The target is a bacterial endonuclease, or possibly one domain of it.

Target sequence: MSRRRKAPTGHVYLIHFQTRYRHAGHYLGFATDLEQRLDQHRAGRGARLLEVVGGAGIGWKVVRVWAGDRAFERTLKRRKKAPKRLCPICRGDTAYDDVDERGLRPPGMDGCGA

Starting nanobody, numbered sequentially along the chain: EVQLVESGGGQVETGGSLRLSCQASGSDFSKINMAWFRQRPGKEREFVATIDSSGDLITYGSSVKGRFTISRDNAKSTVYLQMNSLKPEDTAVYYCYAVRRLRRSWGQGTQVTVSS

The predicted pose of the binder on its target:
Amino acid sequence: MSRRRKAPTGHVYLIHFQTRYRHAGHYLGFATDLEQRLDQHRAGRGARLLEVVGGAGIGWKVVRVWAGDRAFERTLKRRKKAPKRLCPICRGDTAYDDVDERGLRPPGMDGCGA
Amino acid sequence: EVQLVESGGGQVETGGSLRLSCQASGSDFSKINMAWFRQRPGKEREFVATIDSSGDLITYGSSVKGRFTISRDNAKSTVYLQMNSLKPEDTAVYYCYAVRRLRRSWGQGTQVTVSS
């Protein structure tokens, strides 16, 4: 098993919860393979917080993605102690564009929510 | 779909400078996070720099920090990479990379060659 099999592109991503779970409204994560990582999250795997959020019936969705490495993830976590300030939904950005749904279906966020 | 066109590559002597440009079209640039990657001969593509859509969040790969500067001009839909104090190991194809939420696009790349 090789620990450095693939590292050509990494992404930091921000998830917004439809409703807070305790004090948490967001999840900030890093992945070398974003689609695989998000598939794990949709299956209730890969992050304890997202597992319990999903178990509480709380929908979530990816609202921002950046290219970067783990140092960038650490920078975001240090410089911005409030992921709310990074989130376009929480900032009231009415121009936020949610058109790219290829490969991602957050729990409770598909087009059948009615 | 975002289309990306890089320019500004070329040959330069060690210690020299180059400025790369990448113009984006086909999407609202003000919502796009931009990055530069490079692929050195015989190596995997590696992270160089990122700048978020607002221009406030900037970080660099360790091998270029202090020598390279990423910037953006949203009015011109363009991201730049100012490369100073160039070394032979900076020789690579440099790629512009755009991220808008879940959509991601690569440019075709521009060659930078640093001669000793």

All structures and binding outcomes here are computed predictions, and none has been measured in an experiment.

Design 1 makes the swap L102V in CDR3, where the leucine rests against target V62, D100 and L104. With L102V in place, predicted binding rises, and this design becomes the parent. The binder shifts, and the valine lies along target V62 to V65 as well as G103 and L104. Binder D52 loses its salt bridge to target R64, but binder R101 gains a backbone hydrogen bond with target V65. The shorter, branched side chain probably lets CDR3 settle closer to this target strand.

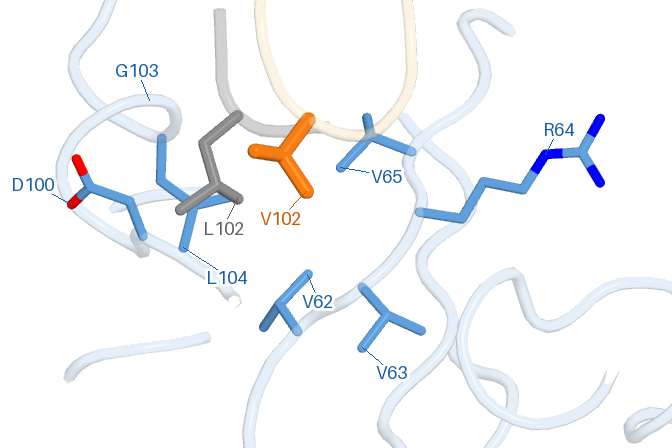
L102V beside target V62 to V65, D100, G103 and L104, with the old side chain gray, the new one orange and target residues blue. Each close-up shows one of several predicted models, with close polar atoms joined by dashes; a bond that most other predictions lack is treated as absent in the text.

Design 2 carries R104P in CDR3. The arginine forms a salt bridge with target E35, hydrogen bonds to the backbone of target L104 and R105, and touches P107. In this binder, R104P sharply reduces predicted binding. The pose moves, and the proline merely leans on target G103 and L104. Proline has neither a charge nor a hydrogen bond donor, which likely explains the loss.

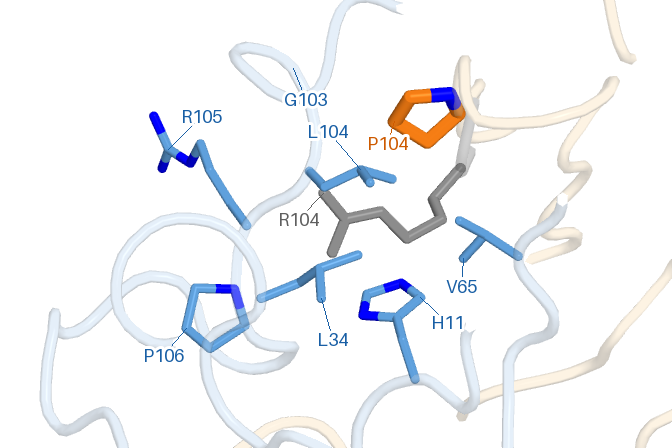
R104P with target H11, V65 and G103 to P106.

Design 3 combines R101Y+R104Q in CDR3. Binder R101 pairs with the backbone of target V65 and touches P88, while binder R104 holds target E35 and the stretch from L104 to P107. As a result of R101Y+R104Q, predicted affinity decreases steeply. In a shifted pose, the tyrosine keeps the backbone pairing and adds a hydrogen bond to target D93, but the glutamine touches only target L104. The missing salt bridge is a plausible cause, although the two swaps cannot be separated here.

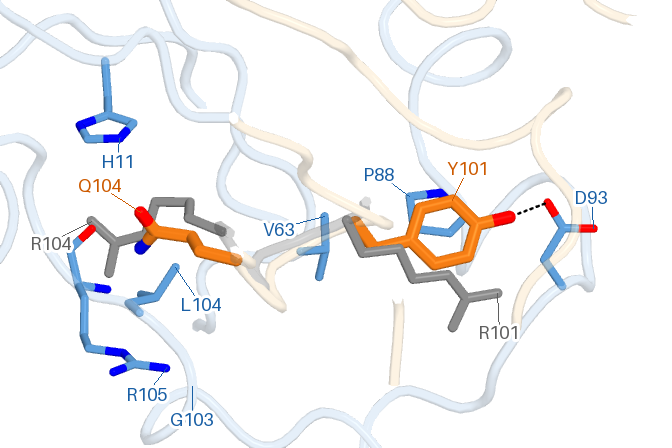
R101Y+R104Q with target H11, V63, P88, D93 and G103 to R105.

Design 4 introduces S53N in CDR2, where the serine only grazes target R64. Relative to the parent, S53N is predicted to make the nanobody a better binder, and it is carried forward with L102V. The asparagine hydrogen bonds to target R64, and binder T59 gains a hydrogen bond to target D69 and contact with A71. The longer amide side chain seems to reach the arginine more readily than serine does.

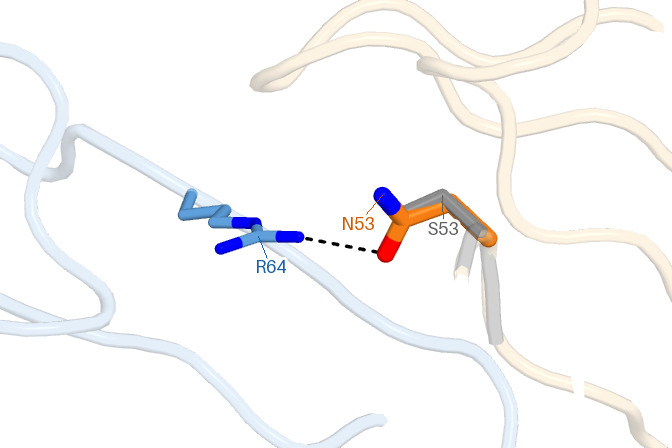
S53N with target R64.

Design 5 pairs L57F+R104Y. Binder L57, in CDR2, lies against F72, L76 and R79 on a target helix, and binder R104 makes its salt bridge to target E35. Against the parent, the variant's predicted binding is far worse. No reliable pose emerges, so the new contacts are unknown. Losing the arginine's charge could be enough, but the bulkier ring at position 57 may also contribute.

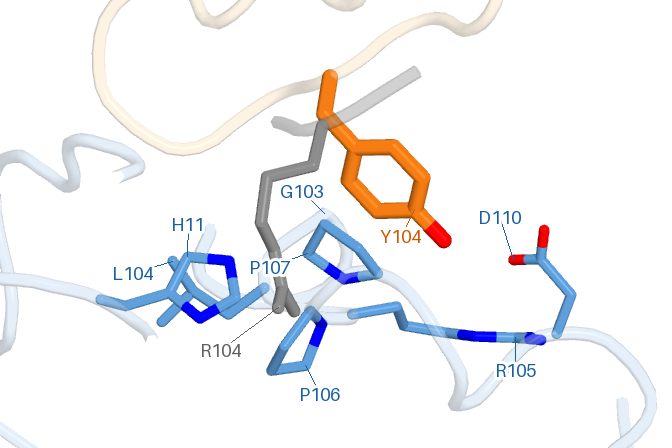
R104Y with target H11, G103 to P107 and D110.

Design 6 tests N33E in CDR1. The asparagine hydrogen bonds to the backbone of target V65 and rests on W66. The predicted effect on binding is about neutral, and the parent is retained. The glutamate stays on target W66, hydrogen bonds to it and forms a salt bridge with R64, but gives up the bond to V65. These gains and losses appear to cancel.

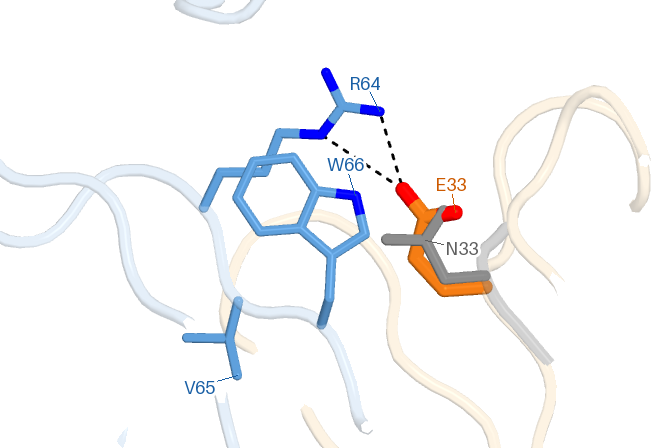
N33E with target R64, V65 and W66.

Design 7 applies R104P to the current parent, which now includes S53N. The arginine again engages target E35, the backbone of L104 and R105, and P107. With R104P in place, predicted binding falls sharply. This time the complex has no dependable pose. The added CDR2 contacts apparently cannot make up for the arginine's polar interactions.

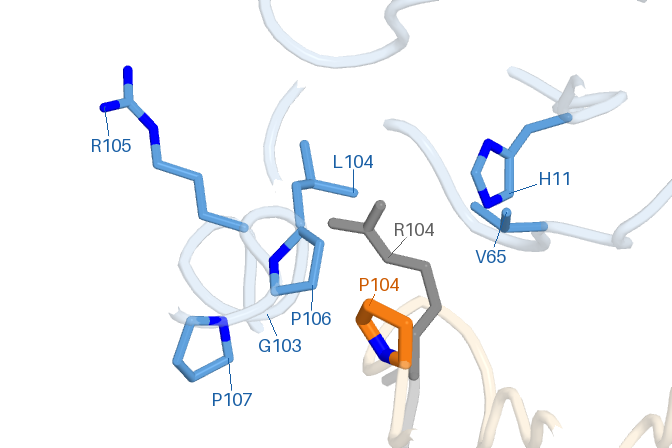
R104P with target H11, V65 and G103 to P107.

Design 8 combines D52G+V102L. Binder D52, in CDR2, touches target F72, and binder V102 lies along target V62 to V65, G103 and L104. In this binder, the pair reduces predicted binding. The pose shifts, the glycine makes no lasting contact, and the restored leucine reaches only target V62 and D100. The poorer fit along the strand agrees with design 1, though either swap may be responsible.

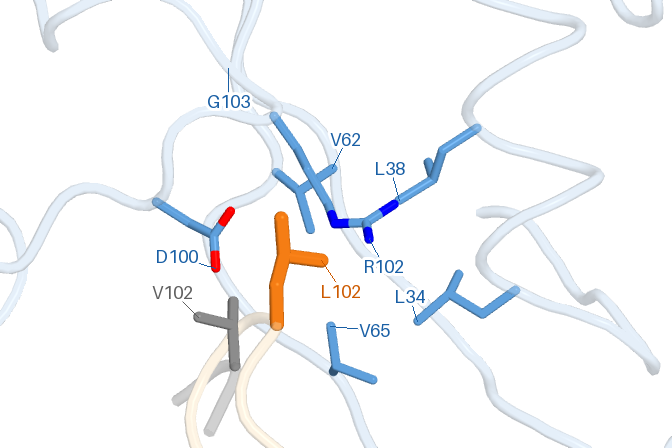
V102L with target L34, L38, V62, V65, D100 and G103.

Design 9 carries L57N+R101Y. Binder L57 covers target F72, L76 and R79, and binder R101 contacts target V65 and P88. As a result of these swaps, predicted affinity decreases. The asparagine keeps target F72 and L76 but loses R79. The tyrosine retains the arginine's contacts, hydrogen bonds to target D93 and touches A95 and Y96. A polar amide may be a poor match for the hydrophobic helix face, but neither swap is isolated.

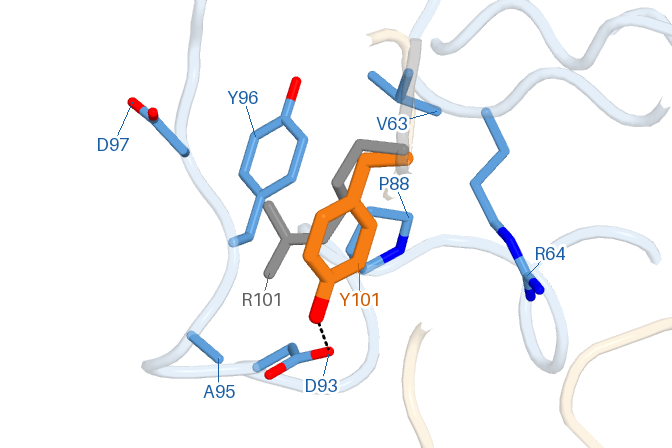
R101Y with target R64, P88, D93, A95 and Y96.

Design 10 makes the swap R100Y in CDR3, at an arginine with no persistent target contact. Relative to the parent, R100Y gives a roughly equivalent binder in the prediction and is not kept. The tyrosine also stays clear of the target, which probably explains why such a different side chain is tolerated.

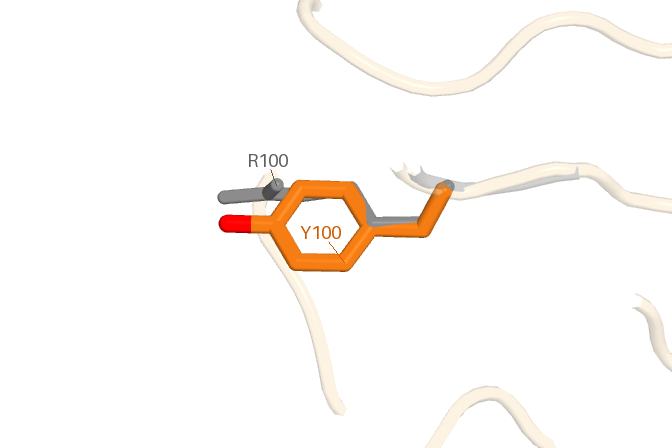
R100Y, with no target residue close enough to be drawn.

Design 11 tests D52G alone, replacing the aspartate that touches target F72. The variant's computed binding is worse than the parent's. The glycine has no stable contact, binder T50 loses its packing against target A67, and binder T59 loses its hydrogen bond to target D69. Glycine may loosen CDR2 and so disturb its neighbors. This swap could therefore account for at least part of the decline in design 8.

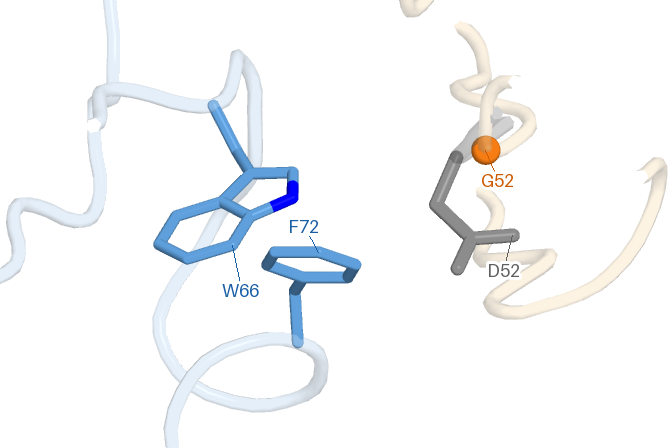
D52G with target W66 and F72.

Design 12 introduces S54K in CDR2, where the serine has no steady hold on the target. The predicted effect is unfavorable for binding. The lysine finds no partner either, and binder N53 loses its hydrogen bond to target R64. A positive charge may be unwelcome near target K80 and R64, although no direct contact shows this.

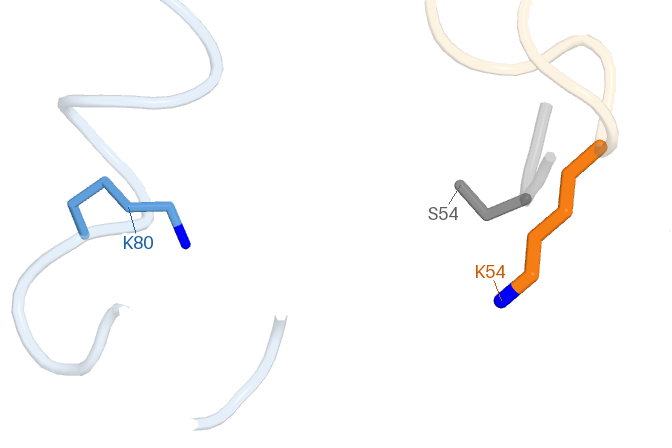
S54K with target K80.

Design 13 carries R101T, replacing the arginine that pairs with the backbone of target V65 and touches P88. With R101T in place, predicted binding falls steeply. The threonine preserves the backbone bond but no longer reaches target P88, and binder T59 loses target D69 and A71. The backbone bond alone thus seems insufficient, and side chain reach may matter, though these changes do not fully explain so large a drop.

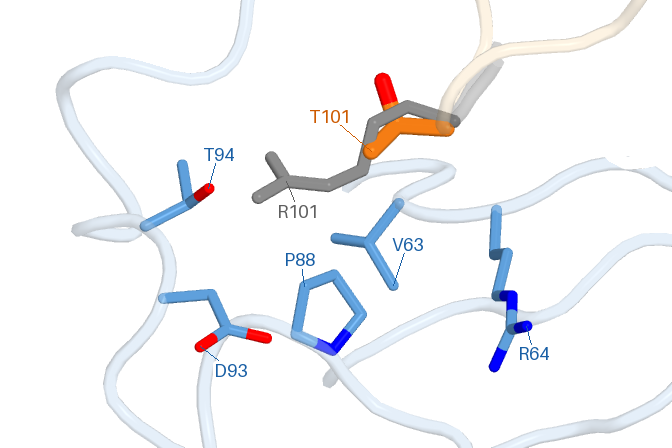
R101T with target V63, R64, P88, D93 and T94.

Design 14 pairs T59S+R104Y. Binder T59, in CDR2, hydrogen bonds to target D69 and touches A71 and F72, while binder R104 engages target E35, L104, R105 and P107. In this binder, the two swaps greatly reduce predicted binding. The pose changes, the serine keeps only target F72, and the tyrosine makes no lasting contact. Binder V102 also slips off target R64 and V65. The result resembles the other replacements of binder R104, but T59S may share the blame.

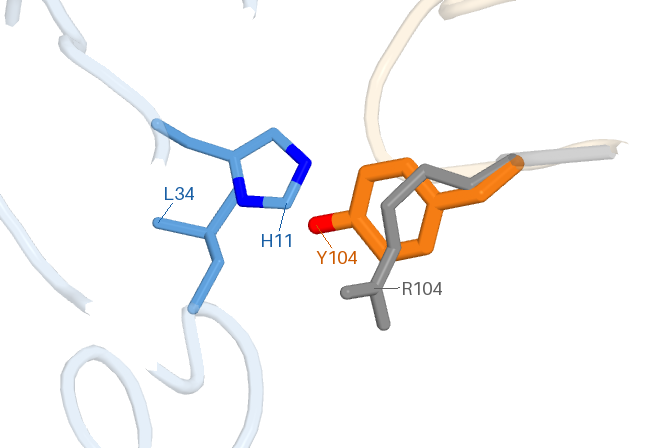
R104Y with target H11 and L34, showing the old binder laid onto the new pose.

Design 15 combines N33E+L57V. Binder N33 contacts target V65 and W66, and binder L57 lies on target F72, L76 and R79. As a result of N33E+L57V, predicted affinity increases, and both swaps enter the parent. The glutamate binds target R64 and W66 as in design 6, while the valine keeps F72 and L76 and trades R79 for T75. Binder K31 also gains a salt bridge to target D93. Because N33E alone is about neutral on the same parent, the gain likely comes from the compact valine's fit on the helix, either by itself or together with the glutamate.

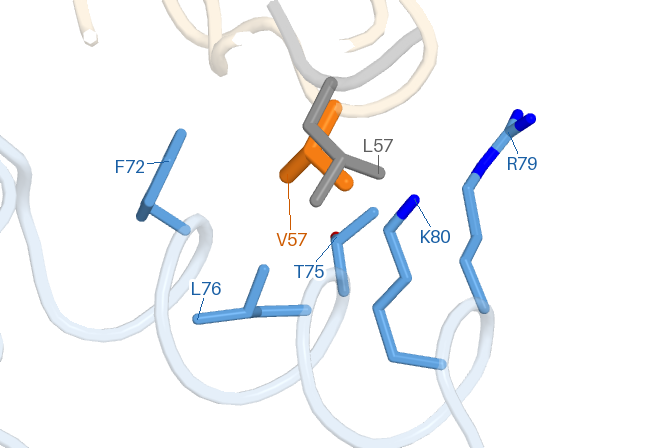
L57V with target F72, T75, L76, R79 and K80.

Design 16 tests Y97W at the base of CDR3. The tyrosine hydrogen bonds to target H11 and rests on A67. Relative to the parent, Y97W is predicted to make a poorer binder. The tryptophan touches target W66 and A67 but loses the bond to H11, and binder T59 loses its bond to target D69. The larger ring probably cannot substitute for the well-placed tyrosine hydroxyl.

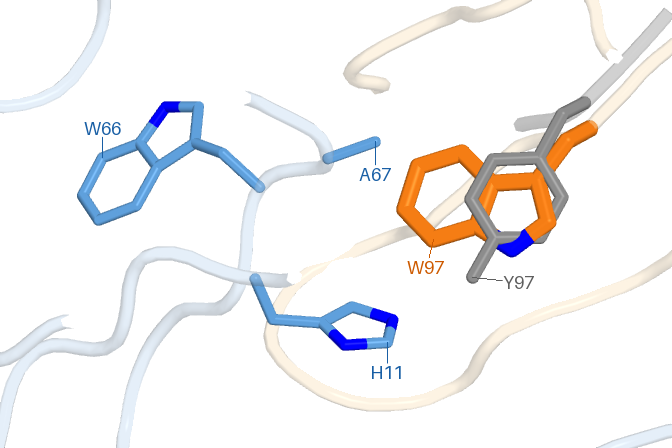
Y97W with target H11, W66 and A67.

The best design overall is design 15, which carries N33E+S53N+L57V+L102V. Its interface is modelled with confidence, and its predicted binding is far better than that of the starting nanobody.

Final sequence: EVQLVESGGGQVETGGSLRLSCQASGSDFSKIEMAWFRQRPGKEREFVATIDNSGDVITYGSSVKGRFTISRDNAKSTVYLQMNSLKPEDTAVYYCYAVRRVRRSWGQGTQVTVSS

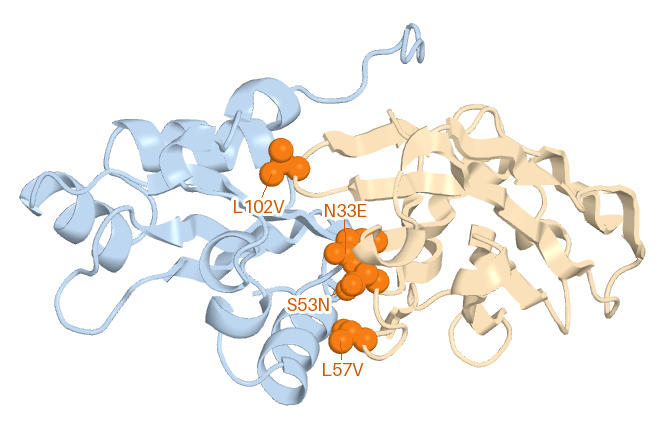
The final complex, with the target pale blue, the binder pale orange and the side chains that differ from the start as orange spheres.

The predictions favor a binder that follows the target strands from V62 to A67 and holds the surfaces on either side. In CDR3, they favor valine over leucine at 102, a long arginine at 101 reaching target P88, and tyrosine at 97 bonding to target H11. The most consistent preference is for arginine at binder position 104, opposite target E35, since every design that replaces it is predicted to bind far worse. Binder position 100 tolerates tyrosine as well as arginine.

In CDR1 and CDR2, the predictions favor polar or acidic partners for the target's basic residues. Binder N53 and E33 meet target R64, and in the final model binder D52, S54 and D56 meet target K80. The target helix around F72 appears to suit a compact hydrophobic valine at binder position 57, with binder T59 bonding to nearby target D69. The predictions argue against glycine at binder position 52, lysine at 54, threonine at 101 and tryptophan at 97. Designs with phenylalanine or asparagine at 57, serine at 59 or tyrosine at 101 also fare worse, but those swaps appear only alongside others.